The target is an endonuclease with this sequence: MNDERFQEQLHFGGEFEAAVEPKIARVFCHSDPLAMLINTATSKTDQKHNRGQRLMFCQDTSASFMLPDVFVFTKGKQFCVEIKCKKRFYRHIDGKLYGVIDTYKVQEYRDAVRHMGFDGIFYVFGDEETRSVYFAKDDPIDMKINAFREYKNPKGEFKAWLIDDLHFLGKW

The starting minibinder has this sequence: MRYKVSVYKIVEDGEPPSRMLLVQDPSGRIVRLILFPSRRALRRYMRRHRRFYRRAYRRFKGR

Backbone model:
Amino acid sequence: MNDERFQEQLHFGGEFEAAVEPKIARVFCHSDPLAMLINTATSKTDQKHNRGQRLMFCQDTSASFMLPDVFVFTKGKQFCVEIKCKKRFYRHIDGKLYGVIDTYKVQEYRDAVRHMGFDGIFYVFGDEETRSVYFAKDDPIDMKINAFREYKNPKGEFKAWLIDDLHFLGKW
Amino acid sequence: MRYKVSVYKIVEDGEPPSRMLLVQDPSGRIVRLILFPSRRALRRYMRRHRRFYRRAYRRFKGR
């Protein structure tokens, strides 16, 4: 495997996540000096492969869940945050842009929330083309469409949030 | 007050397994969440604070 290509992939994932962490902190922790934000990335500068799964296994129960990118603790509330960067946002046939998360991942994070007692899930959507960052709550009322990328692949279903309705967190 | 201590094994492709220690109060709220780069680091931490983690350490020790 080419070291240069591998480093480019690692740099991409790590650079975006590091750039958005302060933006997440400002959203959740701006008025709470006791707030805690825990990034689950490794200590290396380029932390994870975008294609790799990050799983957490409860050693007491054999239950397993997808590991969220960030845990936030503020004002007695506990949240999971998942960070998703794409080269560009999904353009639907209506001509509009959407942040998307595969339906099965949304369900995995909801299961983790229920198991661990978190108060909710947020998604941070990044668009590499415009270097823009947006913020969405995992709330069914905010989801606009269910769609499939491919009819023959049930795992192609995704949940989508209309970017125009999301909170803009700035550029990186 | 009785706290619940849980240990999670974290698995990522191309990385050694790491650990997460979770402490919850009786209402189920997380009062402590700590990430460790290895099983050894978690064991060391629990031994250092064994007044609090003695029962959890025994439960975790073979895993």

All structures here are computed, so read every effect on binding as a prediction, not a measurement.

The first step gives the binder asparagine in place of Val7 and tryptophan in place of Ile30. Val7 pairs backbones with the target's Gln59, while Ile30 nestles against its Phe73, Gln78 and Phe118. Judged against the running best, the variant's predicted hold is far looser. No reliable bound arrangement emerges; the bulky indole may not fit, or asparagine may destabilize the first strand. The starting design remains the running best.

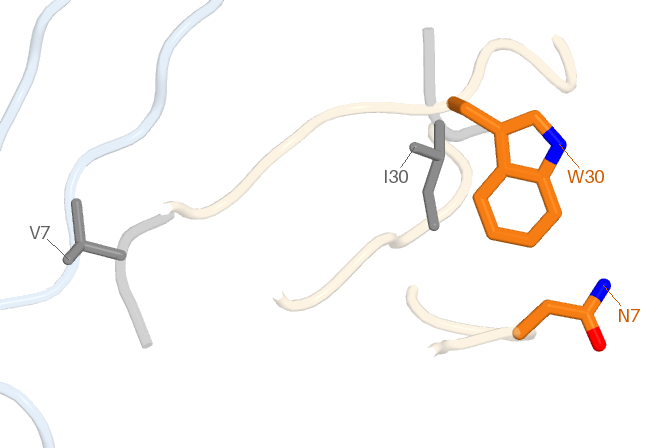
Binder Asn7 and Trp30 (orange) with the old side chains (gray) overlaid on the new pose; target residues, otherwise blue, are too distant to draw. Only one of the repeated predictions is pictured each time, with dashes for its possible hydrogen bonds; only those that persist from model to model count as bonds in the text.

Next come isoleucine in place of Tyr8 and histidine in place of Glu12. Tyr8 lies against target Met56, Phe57, Cys58 and His115, hydrogen-bonding to the last; Glu12 forms a salt bridge with target Arg54. The modeled interaction loses strength against the running best. Ile8 misses His115, and His12 touches Arg54 without the bridge. Either loss could contribute, and both substitutions are dropped.

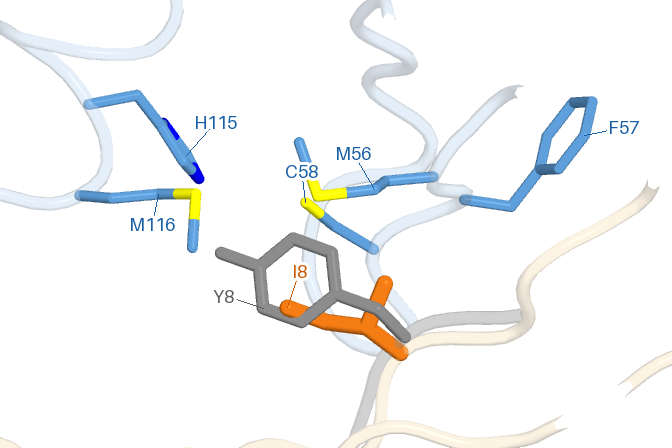
Isoleucine in place of Tyr8, with target Met56, Phe57, Cys58, His115 and Met116.

Valine in place of Gly28, a loop residue grazing target Met116, accompanies histidine in place of Phe60, which leans on target Gln59 from the second helix. The pair is predicted to leave the binder about as able to bind. His60 adds a hydrogen bond to target Asp60, perhaps worth little in competition with water. Neither is kept.

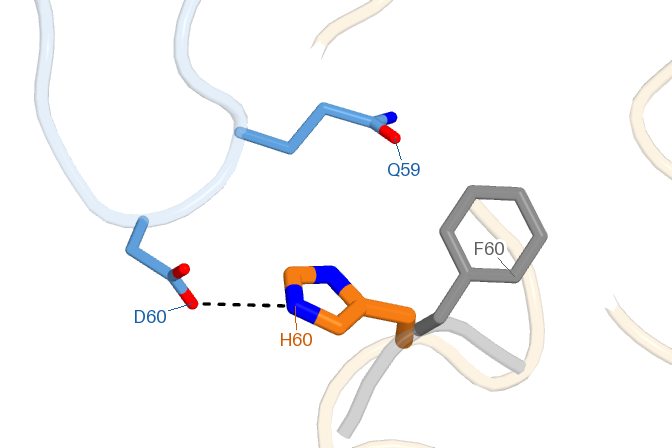
Histidine in place of Phe60, beside target Gln59 and Asp60.

The following step puts arginine in place of Lys9 and lysine in place of Arg32. Lys9 pairs backbones with target Phe57 and touches target Gln59; Arg32 has no lasting target contact. Here the substitutions keep computed binding roughly steady and are set aside. Arg9 loses Gln59 but retains the backbone bond, probably the more important contact.

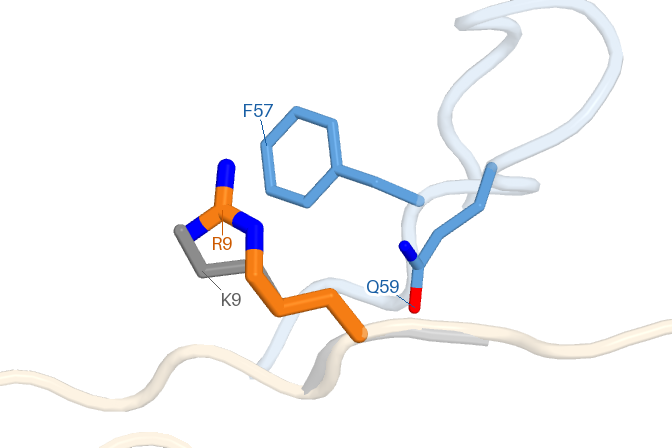
Arginine in place of Lys9, with target Phe57 and Gln59.

Isoleucine in place of Val7 and glutamate in place of Lys9 alter the strand residues paired with target Gln59 and Phe57. The predicted grip neither tightens nor loosens appreciably, so the running best stands. Both backbone bonds survive, suggesting that the charge at binder position 9 matters little.

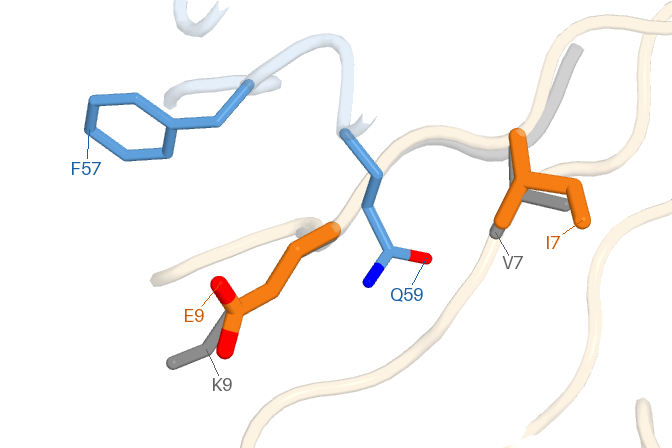
Binder substitutions Ile7 and Glu9, with target Phe57 and Gln59.

Now the binder takes tyrosine in place of Ile10, which contacts target Leu67, and leucine in place of Arg59, the salt-bridge partner of target Asp60. Modeled binding strength seems far lower than for the running best, and the pair is discarded. With no dependable placement to inspect, crowding by the ring and loss of the charge pair both remain possible causes.

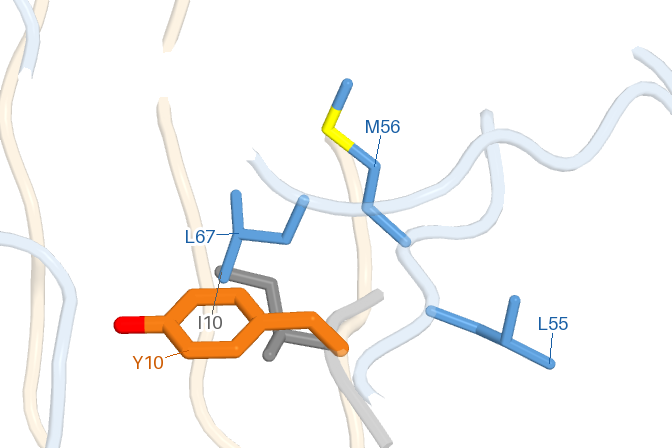
Tyrosine in place of Ile10, with target Leu55, Met56 and Leu67.

Serine in place of Met20 comes with glutamine in place of Arg29. Met20 reaches from the second strand to target Phe71, and Arg29 hydrogen-bonds from a loop to the backbone of target Gly76. Against the running best, the computed hold is much looser, and neither is retained. The binder's position becomes uncertain; serine may be too small and polar to cover Phe71, though losing arginine could also matter.

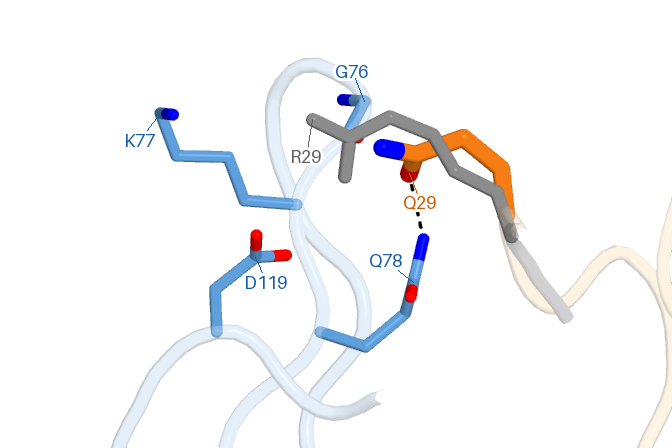
Glutamine in place of Arg29, with target Gly76, Lys77, Gln78 and Asp119.

The next step combines isoleucine in place of Val7 with arginine in place of Lys9, again opposite target Gln59 and Phe57. The predicted interaction keeps about the strength of the running best, which stays unchanged. Arg9 now rests against Phe57, but the preserved backbone pairing seems to count for more.

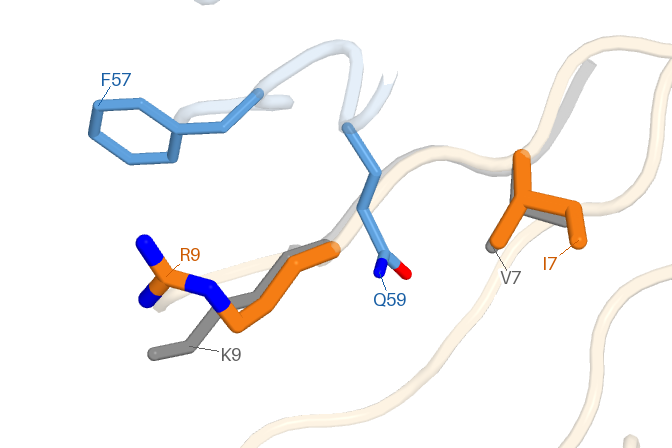
Binder substitutions Ile7 and Arg9, with target Phe57 and Gln59.

Arginine in place of Lys9, the partner of target Phe57, returns alongside tyrosine in place of Leu35, a third-strand residue touching target Ile38 and Thr40. This variant is expected to leave the binder far less able to bind, and is dropped. Tyr35 makes no persistent target contact. Since Arg9 is tolerated in other pairings, suspicion falls on the larger, more polar tyrosine.

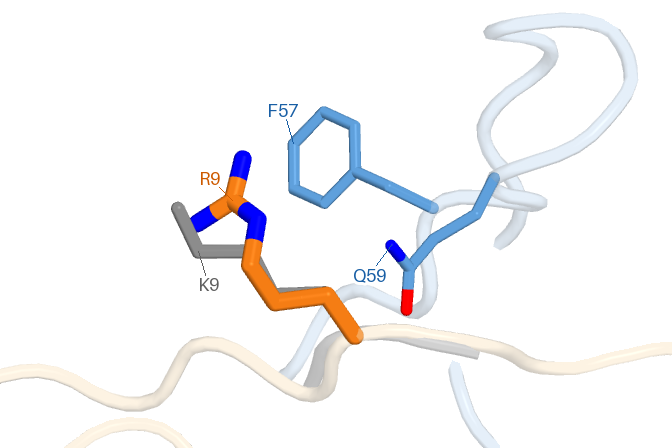
Arginine in place of Lys9, beside target Phe57 and Gln59.

Isoleucine in place of Tyr8 and tryptophan in place of Lys9 change neighbors that hydrogen-bond to target His115 and Phe57, respectively. Here the pair lowers predicted binding and is not kept. Ile8 reaches target Met116 but again misses His115, and binder Val7 loses its backbone bond to target Gln59. Two weaker Ile8 variants suggest that tyrosine's reach and hydroxyl matter, though neither isolates it.

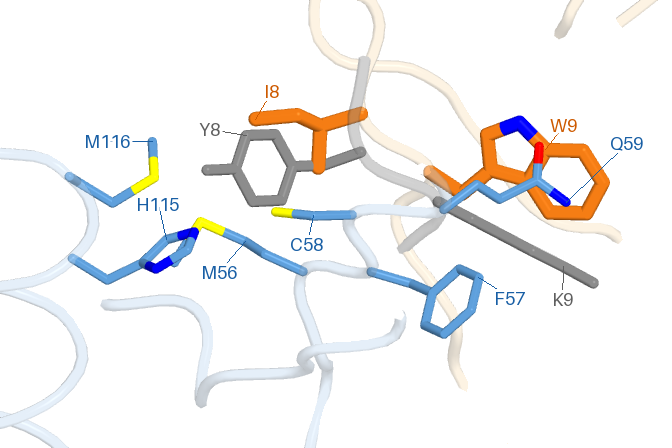
Binder substitutions Ile8 and Trp9, with target Met56 through Gln59, His115 and Met116.

Then come isoleucine in place of Lys9, which meets target Phe57 and Gln59, and glutamine in place of Glu15, which brushes target Thr42 from a loop. The modeled grip is essentially unchanged, so neither is adopted. Ile9 preserves both of lysine's contacts, consistent with a position that works mainly through its backbone.

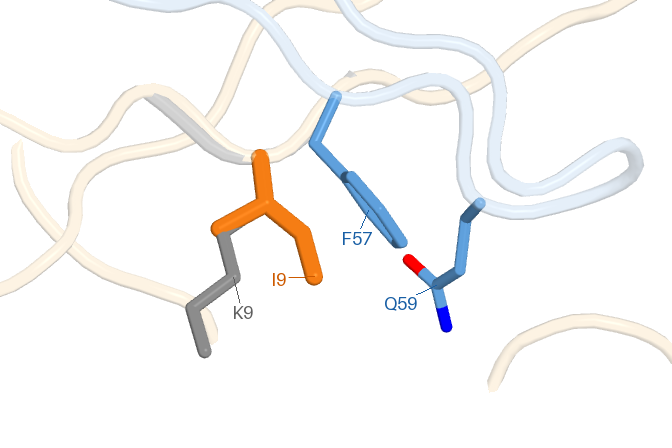
Isoleucine in place of Lys9, with target Phe57 and Gln59.

Glutamate in place of Tyr8 and methionine in place of Arg29 change the hydrogen-bond partners of target His115 and Gly76. Predicted binding strength is far lower than for the running best, and both are abandoned. No trustworthy complex forms. Burying a charge beside target Met56 and Phe57 would plausibly be costly, and methionine's side chain cannot donate arginine's hydrogen bonds.

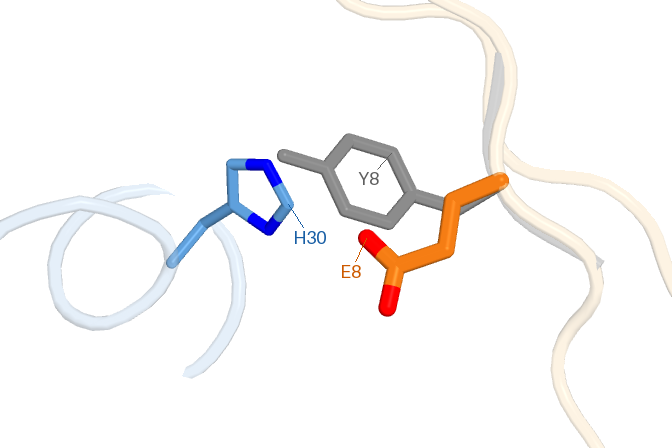
Glutamate in place of Tyr8, with the old binder overlaid on the new pose and target His30 drawn.

On the third strand, the binder receives tyrosine in place of Leu33 and methionine in place of Leu35. Leu33 sits against target Ile38, Phe71 and Phe73, and Leu35 against target Ile38 and Thr40. Judged against the running best, the predicted hold is looser. The binder shifts, Tyr33 trades Phe73 for Thr40, and Met35 only skims the surface. The leucines apparently fit this largely hydrophobic patch better, and they stay.

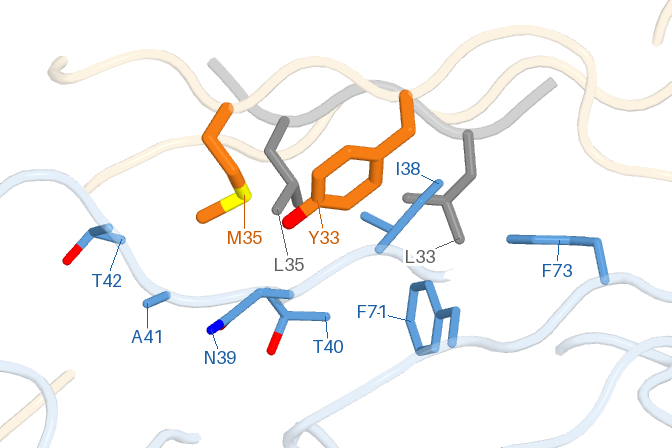
Binder substitutions Tyr33 and Met35, with target Ile38 through Thr42, Phe71 and Phe73.

Isoleucine in place of Val7, opposite target Gln59, is now paired with asparagine in place of Glu12, the charge partner of target Arg54. The computed interaction roughly keeps the strength of the running best, which stands. Asn12 only grazes Arg54, suggesting that this salt bridge is dispensable.

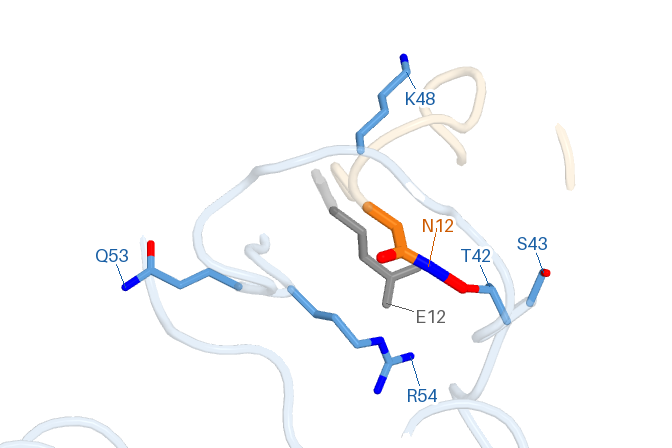
Asparagine in place of Glu12, with target residues including Ser43, Gln53 and Arg54.

Threonine in place of Ser6, which lightly touches target Asp60, joins isoleucine in place of Val7, the partner of target Gln59. The variant is predicted to leave the binder better able to bind, and becomes the running best. Thr6 brushes target Cys58 and Ile7 keeps valine's contacts, so contacts hardly explain the gain. Earlier Ile7 pairings are neutral, hinting that threonine, a good strand former, helps, perhaps together with Ile7.

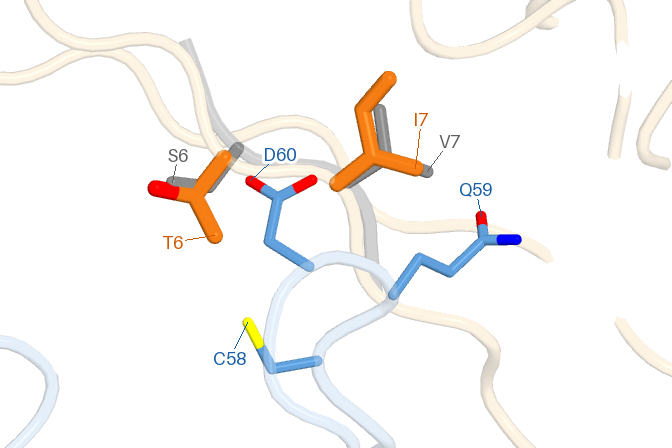
Binder substitutions Thr6 and Ile7, with target Cys58, Gln59 and Asp60.

That design receives histidine in place of Gln24, which hydrogen-bonds to the backbone of target Met116, and glutamate in place of Arg43, a first-helix residue without stable target contact. Here the substitutions raise predicted binding, and both carry forward. His24 keeps the bond and Glu43 stays off the interface, leaving the cause unclear. A more rigid donor or less excess positive charge on the helix might help.

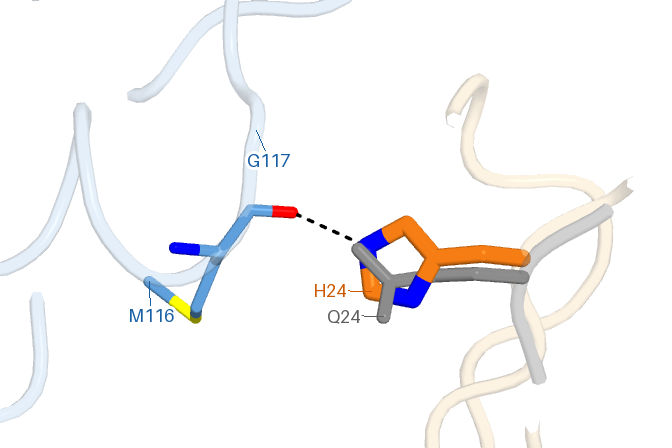
Histidine in place of Gln24, with target Met116 and Gly117.

Next are isoleucine in place of Glu12, now simply resting on target Arg54, and phenylalanine in place of Leu35, beside target Ile38 and Thr40. The predicted grip neither tightens nor loosens noticeably, and neither is kept. Ile12 additionally reaches target Leu67, and Phe35 target Phe71, without evident benefit. A ring can therefore fit at position 35, so tyrosine's trouble may be its hydroxyl.

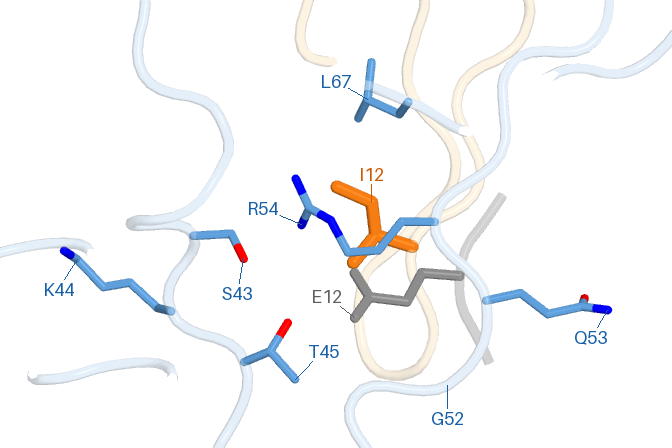
Isoleucine in place of Glu12, with target residues including Gln53, Arg54 and Leu67.

Leucine in place of Val11 comes with valine in place of Arg29. Val11 pairs backbones with target Leu55 and touches target Phe57; Arg29 now engages target Gly76 and Gln78 and forms a salt bridge with target Asp119. Modeled binding strength seems lower than for the running best, so both are dropped. Leu11 preserves its contacts while Val29 merely grazes Gln78, making the lost arginine the likelier cause.

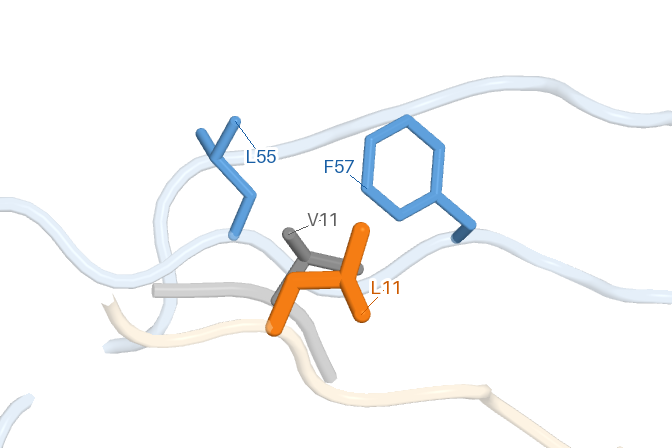
Leucine in place of Val11, with target Leu55 and Phe57.

The best design overall carries Thr6, Ile7, His24 and Glu43, and is predicted to bind far better than the start: MRYKVTIYKIVEDGEPPSRMLLVHDPSGRIVRLILFPSRRALERYMRRHRRFYRRAYRRFKGR

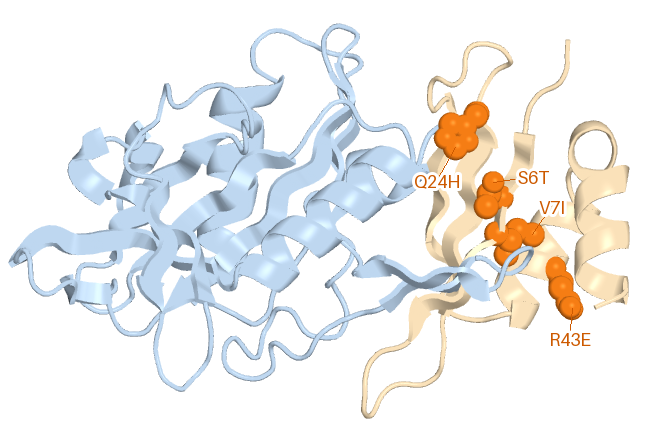
The final complex, with the target pale blue, the binder pale orange and the substituted side chains as orange spheres.

The predictions favor a binder whose first strand pairs backbones, through positions 7, 9 and 11, with target Gln59, Phe57 and Leu55. Beta-branched threonine and isoleucine together suit positions 6 and 7, while positions 9 and 12 accept varied side chains. Position 8 favors tyrosine, which reaches target His115.

Hydrophobic binder residues Ile10, Met20, Ile30, Leu33 and Leu35 cover target Leu67, Phe71, Phe73, Phe118 and Ile38. Around them, the favored design has His24 bonding to the backbone of target Met116, Arg29 and Arg59 meeting target Asp119 and Asp60, and Glu43 outside the interface. With the caution that every substitution is tested in a pair, the predictions argue against replacing Tyr8 or Arg29, placing tyrosine at 10, 33 or 35, or introducing Asn7, Ser20, Trp30 or Leu59.